The surface this antibody Fv covers on a SpoVT/AbrB-like domain protein from Bacillaceae consists of a short helix, neighbouring loops and a little strand. Hydrophobic side chains lie there among threonines and charged groups.

Target sequence: MYEIGTFPDKLTDTGLFCILNRTQSITIPIIIRDTLSLTAGDEVIVGLTSNSKELLIQKLIGQTLENIMIISNKGSIRIPEELMKTLYLKKGEVFHIYISIDESVILLKSKNYRA

Starting Fv: VH: QVQLQESGAELVRPGASVKLSCKASGYDFTIYANNWVKQRPGQGLEWIGNIESDNDETNYNQKFKDKATLTVDKSSNTAYIQLSSPTSEDSAVYYCTRNSLDDGYWGQGTTLTVSA VL: DIQLTQSPALMSASPGEKVTMTCSASSSVRAVYWYQQKPRSSPKPWIYLSKNLASGVPARFSGSGSGTSYSLTISSMEAEDAATYYCQQRSNTTITFGGGTKLELK

Predicted starting complex, target first:
Amino acid sequence: MYEIGTFPDKLTDTGLFCILNRTQSITIPIIIRDTLSLTAGDEVIVGLTSNSKELLIQKLIGQTLENIMIISNKGSIRIPEELMKTLYLKKGEVFHIYISIDESVILLKSKNYRA
Amino acid sequence: QVQLQESGAELVRPGASVKLSCKASGYDFTIYANNWVKQRPGQGLEWIGNIESDNDETNYNQKFKDKATLTVDKSSNTAYIQLSSPTSEDSAVYYCTRNSLDDGYWGQGTTLTVSA
Amino acid sequence: DIQLTQSPALMSASPGEKVTMTCSASSSVRAVYWYQQKPRSSPKPWIYLSKNLASGVPARFSGSGSGTSYSLTISSMEAEDAATYYCQQRSNTTITFGGGTKLELK
């Protein structure tokens, strides 16, 4: 699990977004996948920030006990069911996409944060 | 080293369909998108559209939706743009390009001239 | 779609002068990109995500702005900076260019 102080301060707004679809997946825009060298079949870690309730995605390098997901042919990543529940995510949730190119990390910040 | 090699200059008559090519090398062509950009003489850049090489999904600028058709041939690592019913307004340099957030690779451009 | 208007369309600067050009969006955007193009050459990436210099771009260049108003600044003009500069905006499905600012050496 990533420490929040290490990554959020280095993350840059891409100006792009993704939407949680009916199969509990989000699609990362291809220009971002190009930037981070993410391709279909790659394994990614899907987790949470330490002190915020936001999703982090990072390309898997090596082995881990964290939630590993596979990028689909359309660049989609399924969100683990436990994270769906923890964040109260529903179909149609809009995420603004932030990245760190140097750390190869994606942060999804919800536009429709629950009040 | 990423390279985008475009086809040579074309001279066509109005209405004669034309197909321009962009051969990619130095990267896995099947996992990225190819964009096409038009530039008329002395004028600015216009984005025409893109095509994702893996799944053939396209996005078009609405201005070009009835003018341009984007395709790829994965076996030759080549992207194509076909222009239907060319007019003098289609005379321009056509660039193929692959973009990431922090970088961009551009072909040298193909000059298309549509003459009477 | 979003329209980008660059100002001025044409400008001149002497060596050493500070240069500022603008890119205005028809509605709010979260990031813009800048390209440099010299005659008989393809455009080159220059500034990405509004403020970050592309590889090889001299430190005298900077980008700034938010919302509908963005700018590219050259702190001290050099002869090699004479070129046309284009701003660009990207959505998830579309890309839009501004009309360009031609910068000439005075």

The structures and the effects on binding are all computational predictions, not measured by experiment. Binder residues are marked HC (heavy chain) or LC (light chain), and unmarked residues belong to the target. Numbering is sequential along each chain. Each trial modifies the incumbent, the best design so far.

## Trial 1: CDR-H3, L1 and L2

HC Ser100→Ile + HC Leu101→His + LC Ala31→Ser + LC Leu49→Ile ranks far lower than the start. HC Leu101 originally nestles against Thr14, Ile31, Thr35 and Ile99, and LC Leu49 against Thr12 and Thr14. Polar histidine may suit the first site poorly, but the variant cannot be placed reliably, so the cause is unresolved.

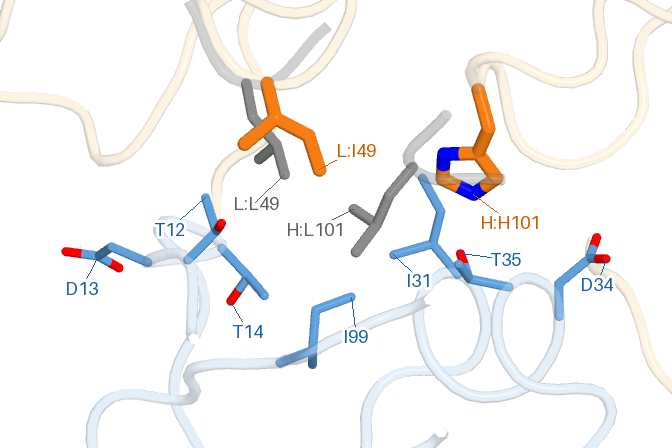
HC Leu101→His and LC Leu49→Ile are overlaid on the earlier pose near Thr14, Ile31 and Thr35, with old side chains gray, new ones orange and target residues blue. Each close-up shows one of several predicted models, with close polar atoms joined by dashes; the text follows the consensus of the predictions, so the two can differ.

## Trial 2: The light-chain loops

LC Ala31→Ser + LC Leu49→His + LC Asn92→Leu is predicted to impair binding severely. LC Asn92 hydrogen-bonds to the backbone of Phe17, which a leucine side chain cannot do. With no dependable model of the new complex, that is only one possible explanation.

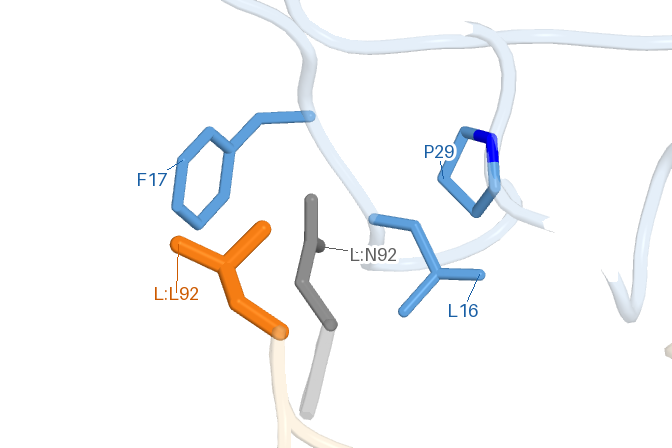
LC Asn92→Leu is overlaid on the earlier pose beside Leu16, Phe17 and Pro29.

## Trial 3: Glycines in CDR-H3

With HC Ser100→Gly + HC Asp102→Gly + LC Leu49→Ile + LC Ser91→Lys, computed binding goes down sharply. The original heavy-chain residues touch Asp34, Thr35 and Ile101. Glycines might loosen their loop, although the new contacts cannot be established.

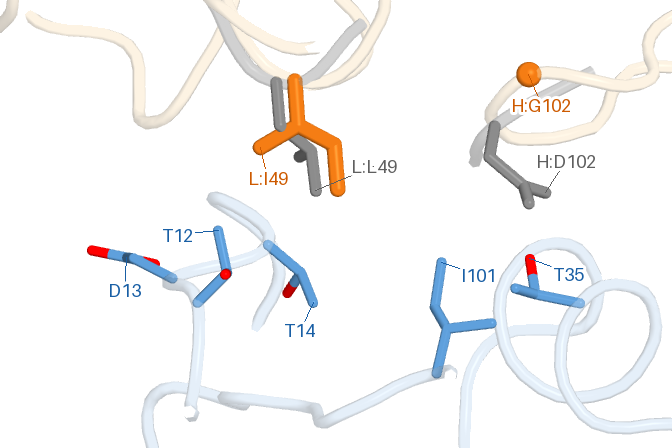
LC Leu49→Ile and HC Asp102→Gly appear on the earlier pose near Thr12, Thr14 and Ile101.

## Trial 4: CDR-H1 and L3

HC Tyr32→His + LC Arg90→Ile + LC Ser91→Gly ranks higher and becomes the incumbent. Histidine keeps tyrosine's contact with Asp34 and adds a hydrogen bond to it. LC Ile90 meets Ile31 as arginine did, but brings no charge to that hydrophobic side chain, while LC Gly91 still only grazes Leu16. Any of the three changes could contribute.

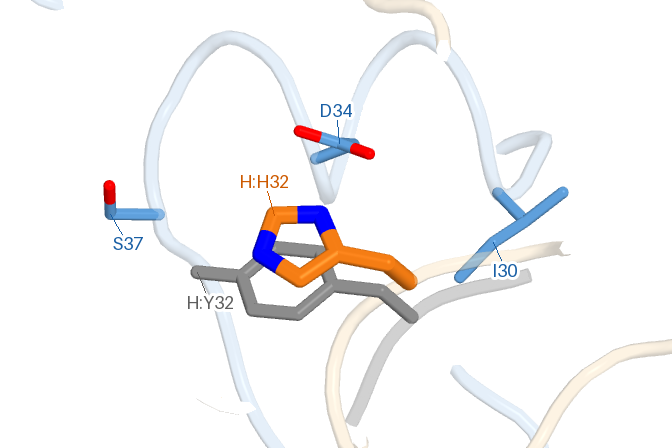
HC Tyr32→His is shown with Ile30, Asp34 and Ser37.

## Trial 5: LC position 30

With LC Arg30→Asn, predicted affinity falls. Arginine forms a salt bridge with Asp13, hydrogen-bonds to Tyr98 and touches Gly15 and His96. The shorter, neutral asparagine retains only Gly15, suggesting that reach and charge help here. Elsewhere, HC Arg98 loses its salt bridge with Asp34, and LC Leu49 leaves Thr14.

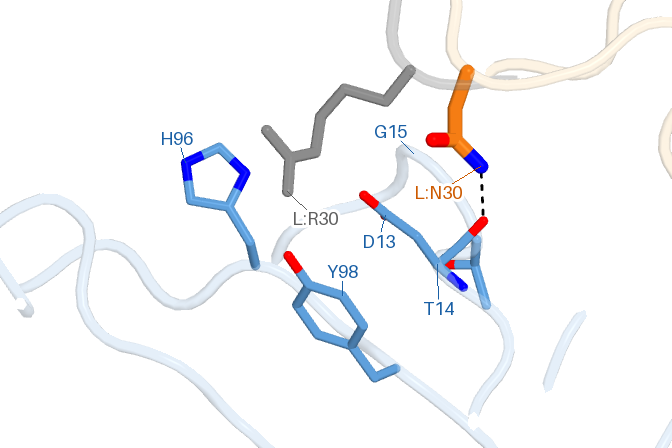
LC Arg30→Asn is shown with Asp13, Gly15, His96 and Tyr98.

## Trial 6: HC position 52

HC Glu52→Val makes the modelled interaction weaker. In the incumbent, glutamate rests on Ile30 and pairs with Arg33. Valine, uncharged and probably too short, finds no lasting partner. Nearby contacts also rearrange, and the salt bridge from HC Glu57 to Lys74 disappears.

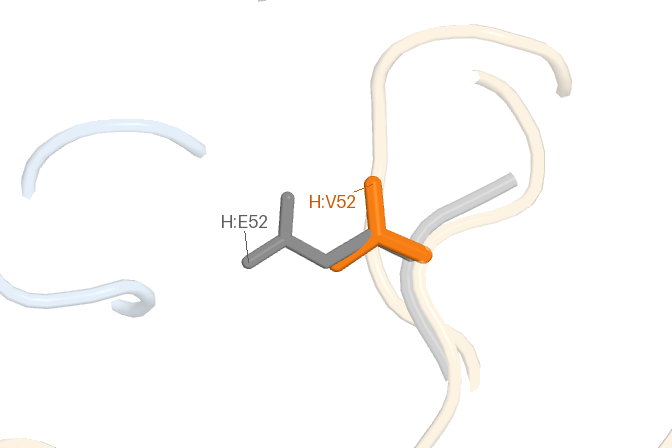
HC Glu52→Val is shown with the old binder laid onto the new pose and no target residue close enough to draw.

## Trial 7: HC position 100

HC Ser100→Lys is predicted to improve binding and is carried forward. Serine touches only Thr35 in the incumbent, whereas lysine spans Asp34 and Thr35. Its length and a positive charge near Asp34 plausibly help, although no salt bridge from it appears. The gain comes despite the loss of HC His32's hydrogen bond to Asp34.

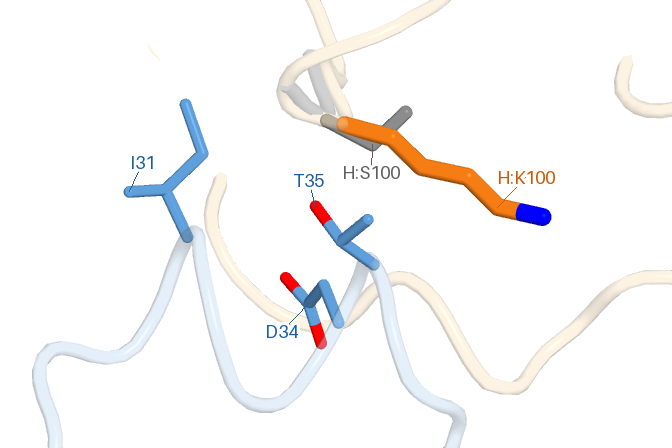
HC Ser100→Lys is shown beside Ile31, Asp34 and Thr35.

## Trial 8: CDR-H1, H2 and L1

HC Ile31→Met + HC Glu57→Tyr + LC Arg30→Gly leaves computed binding about level, and the incumbent stays. Methionine gains contact with Thr39, while the other changes remove salt bridges to Lys74 and Asp13. Gains may offset losses, but LC Arg30 is evidently dispensable in this combination.

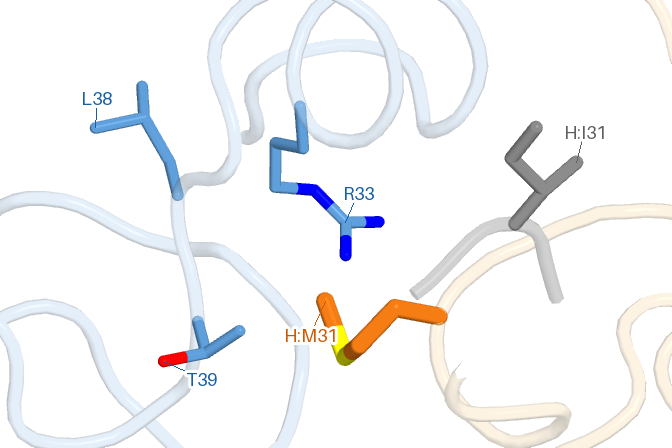
HC Ile31→Met appears near Arg33, Leu38 and Thr39, with the old binder laid onto the new pose.

## Trial 9: HC position 33

HC Ala33→Val ranks about the same and is not kept. Both side chains lie against Ile30, and the added bulk finds no new partner.

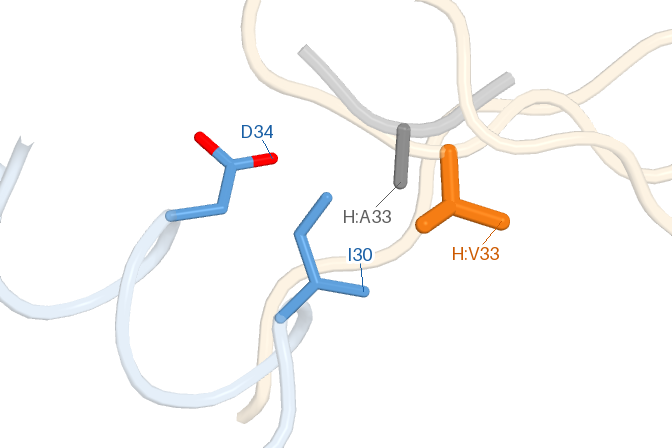
HC Ala33→Val is shown with Ile30 and Asp34.

## Trial 10: LC position 91

After LC Gly91→Tyr, computed binding goes down. Where glycine skims Leu16, tyrosine leans on Phe17, and LC Ile90 gains contact with Leu16. However, LC Asn92 loses its hydrogen bond to the Phe17 backbone, which may be worth more than the added packing.

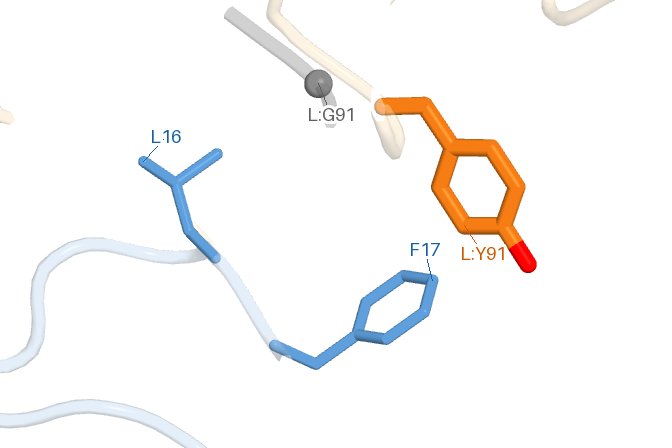
LC Gly91→Tyr is shown beside Leu16 and Phe17.

## Trial 11: HC position 55

HC Asn55→Asp leaves predicted affinity roughly steady and is not adopted. A hydrogen bond to the Asn73 backbone gives way to marginal contact with Lys74. HC Ile31 meanwhile settles against Ile30, perhaps compensating.

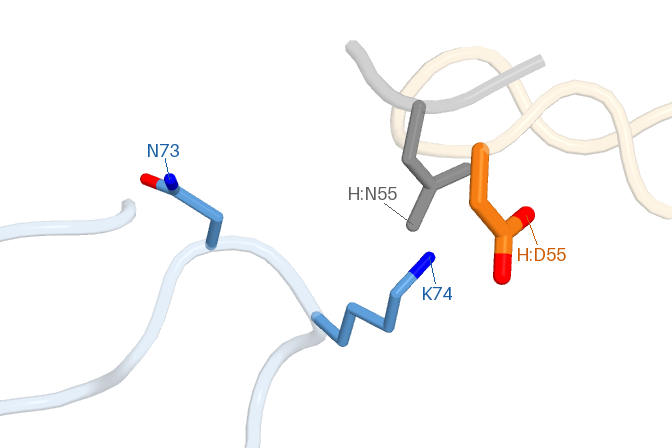
HC Asn55→Asp is shown with Asn73 and Lys74.

## Trial 12: Acidic and aliphatic replacements

HC Ile31→Leu + HC Leu101→Glu + LC Tyr33→Asp + LC Leu49→Val ranks far lower. Glutamate would put a charge into HC Leu101's largely nonpolar site, and aspartate replaces a ring that brushes Thr14. Burying charge is costly, but no trustworthy arrangement emerges to confirm this explanation.

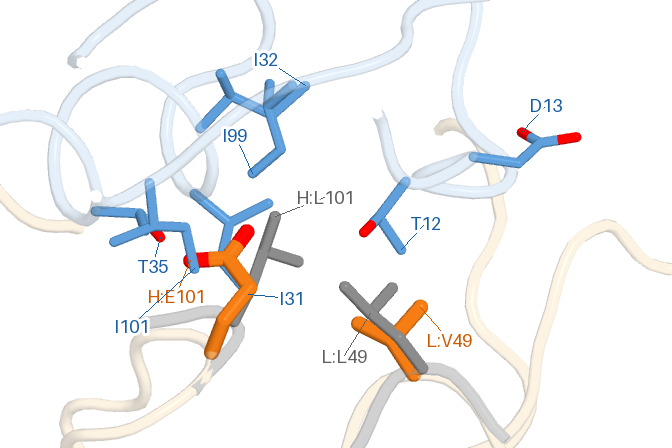
HC Leu101→Glu and LC Leu49→Val are overlaid on the earlier pose near Thr12, Ile31, Thr35 and Ile99.

## Trial 13: Polar replacements in both chains

With HC Ile31→Asp + HC Asn55→Thr + HC Asp102→Asn + LC Ala31→Asn, predicted affinity rises, giving a new incumbent. Two marginal positions acquire specific partners: HC Asp31 forms a salt bridge with Arg33, and LC Asn31 hydrogen-bonds to the backbone of Asp13 and Thr14. HC Thr55 trades the Asn73 bond for packing against Lys74, and HC Asn102 stays on Ile101.

The new polar pairings probably outweigh the contacts lost by LC Arg30 (His96, Tyr98) and LC Leu49 (Thr14), though no single change can be credited.

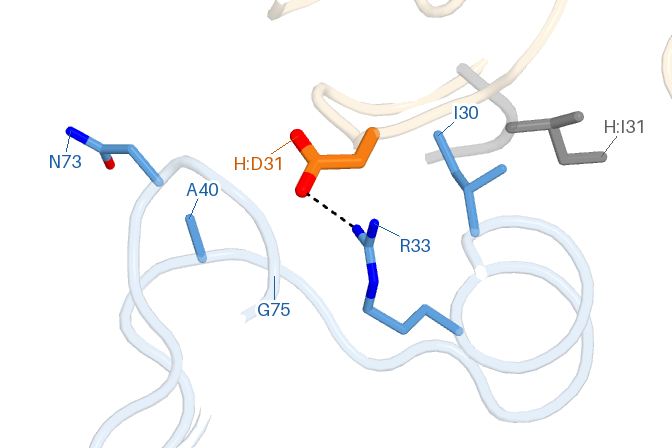
HC Ile31→Asp appears near Ile30, Arg33 and Ala40, with the old binder laid onto the new pose.

## Trial 14: CDR-H3 and L1

HC Asn99→Pro + HC Lys100→Arg + LC Asn31→Leu makes the modelled interaction much weaker. Leucine exchanges the backbone hydrogen bonds for packing against Thr14 and Leu16. Arginine only skims the helix that lysine lay against, and HC Leu101 loses Thr14. Proline keeps asparagine's faint contacts but may distort the loop.

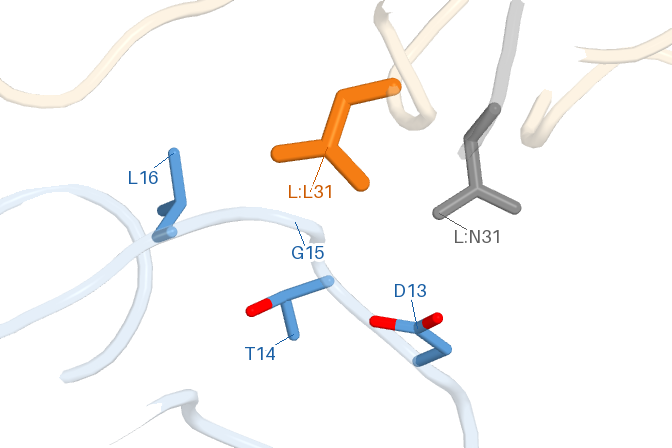
LC Asn31→Leu is shown with Asp13, Thr14, Gly15 and Leu16.

## Trial 15: CDR-L1 with H1 and H2

HC His32→Tyr + HC Thr55→Ser + LC Arg30→Lys + LC Asn31→Leu is predicted to impair binding. Lysine preserves the Asp13 salt bridge and tyrosine rests on Asp34, but serine gives up Lys74 and leucine again forfeits the backbone bonds. The binder shifts, gaining contacts that include a salt bridge from HC Glu52 to Arg33, while HC Arg98 and HC Lys100 lose their hold on Asp34. The cost may therefore be spread across the interface.

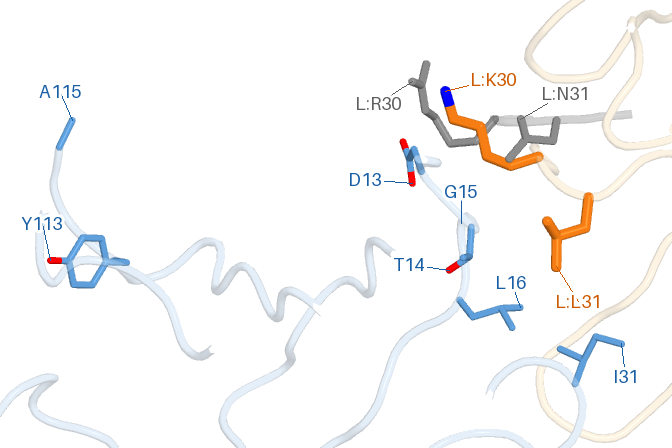
LC Arg30→Lys and LC Asn31→Leu are shown near Asp13, Thr14, Gly15 and Leu16.

## Trial 16: The base of CDR-H3 and L1

With HC Arg98→Gly + HC Asn99→Asp + LC Asn31→Tyr, predicted affinity falls steeply. These changes remove the arginine paired with Asp34, introduce a negative charge nearby and replace the backbone-binding amide with a bulky ring. Each could hurt, but the variant's placement is too uncertain to tell.

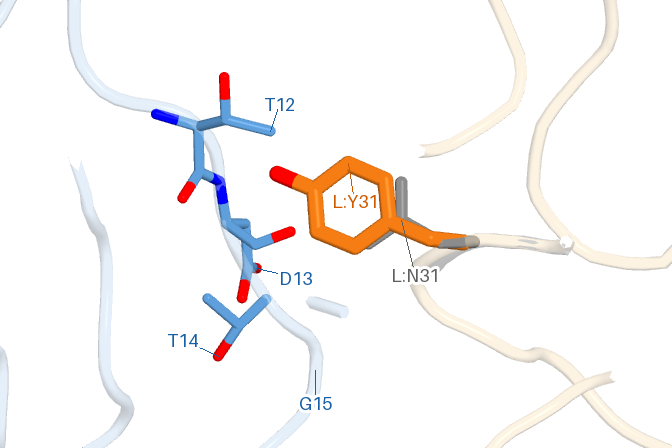
LC Asn31→Tyr is overlaid on the earlier pose beside Thr12, Asp13, Thr14 and Gly15.

## What the target favors

The best design comes from trial 13, retains the changes of trials 4 and 7, and ranks far higher than the start, with a confidently predicted interface.

Final Fv: VH: QVQLQESGAELVRPGASVKLSCKASGYDFTDHANNWVKQRPGQGLEWIGNIESDTDETNYNQKFKDKATLTVDKSSNTAYIQLSSPTSEDSAVYYCTRNKLNDGYWGQGTTLTVSA VL: DIQLTQSPALMSASPGEKVTMTCSASSSVRNVYWYQQKPRSSPKPWIYLSKNLASGVPARFSGSGSGTSYSLTISSMEAEDAATYYCQQIGNTTITFGGGTKLELK

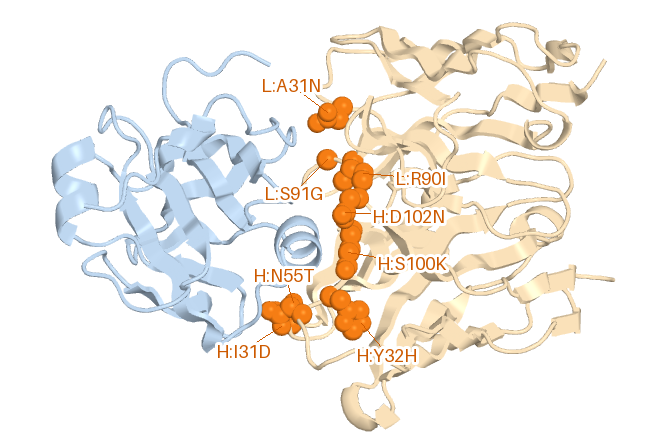
The whole final complex shows the target in pale blue, the binder in pale orange and side chains that differ from the start as orange spheres.

At the helix, the predictions favor a hydrophobic centre bordered by complementary charges. HC Leu101 and LC Ile90 cover Ile31, and the leucine's backbone bonds to Thr35. HC Arg98 and HC Lys100 engage Asp34, HC Asp31 pairs with Arg33, and HC Glu52 reaches Ile30. Single changes directly support lysine over serine at HC 100 and glutamate over valine at HC 52.

Along Thr12 to Phe17, the predictions favor amides that bond to the target backbone, LC Asn31 and LC Asn92, with a small residue at LC 91. LC Arg30 complements Asp13, though it is not always required.

The models disfavor trading those backbone bonds for bulk. Polar replacements for HC Leu101, glycine or proline in CDR-H3, and substitutions of LC Leu49 also warrant caution: all accompany large predicted losses, although each is tried only alongside other changes.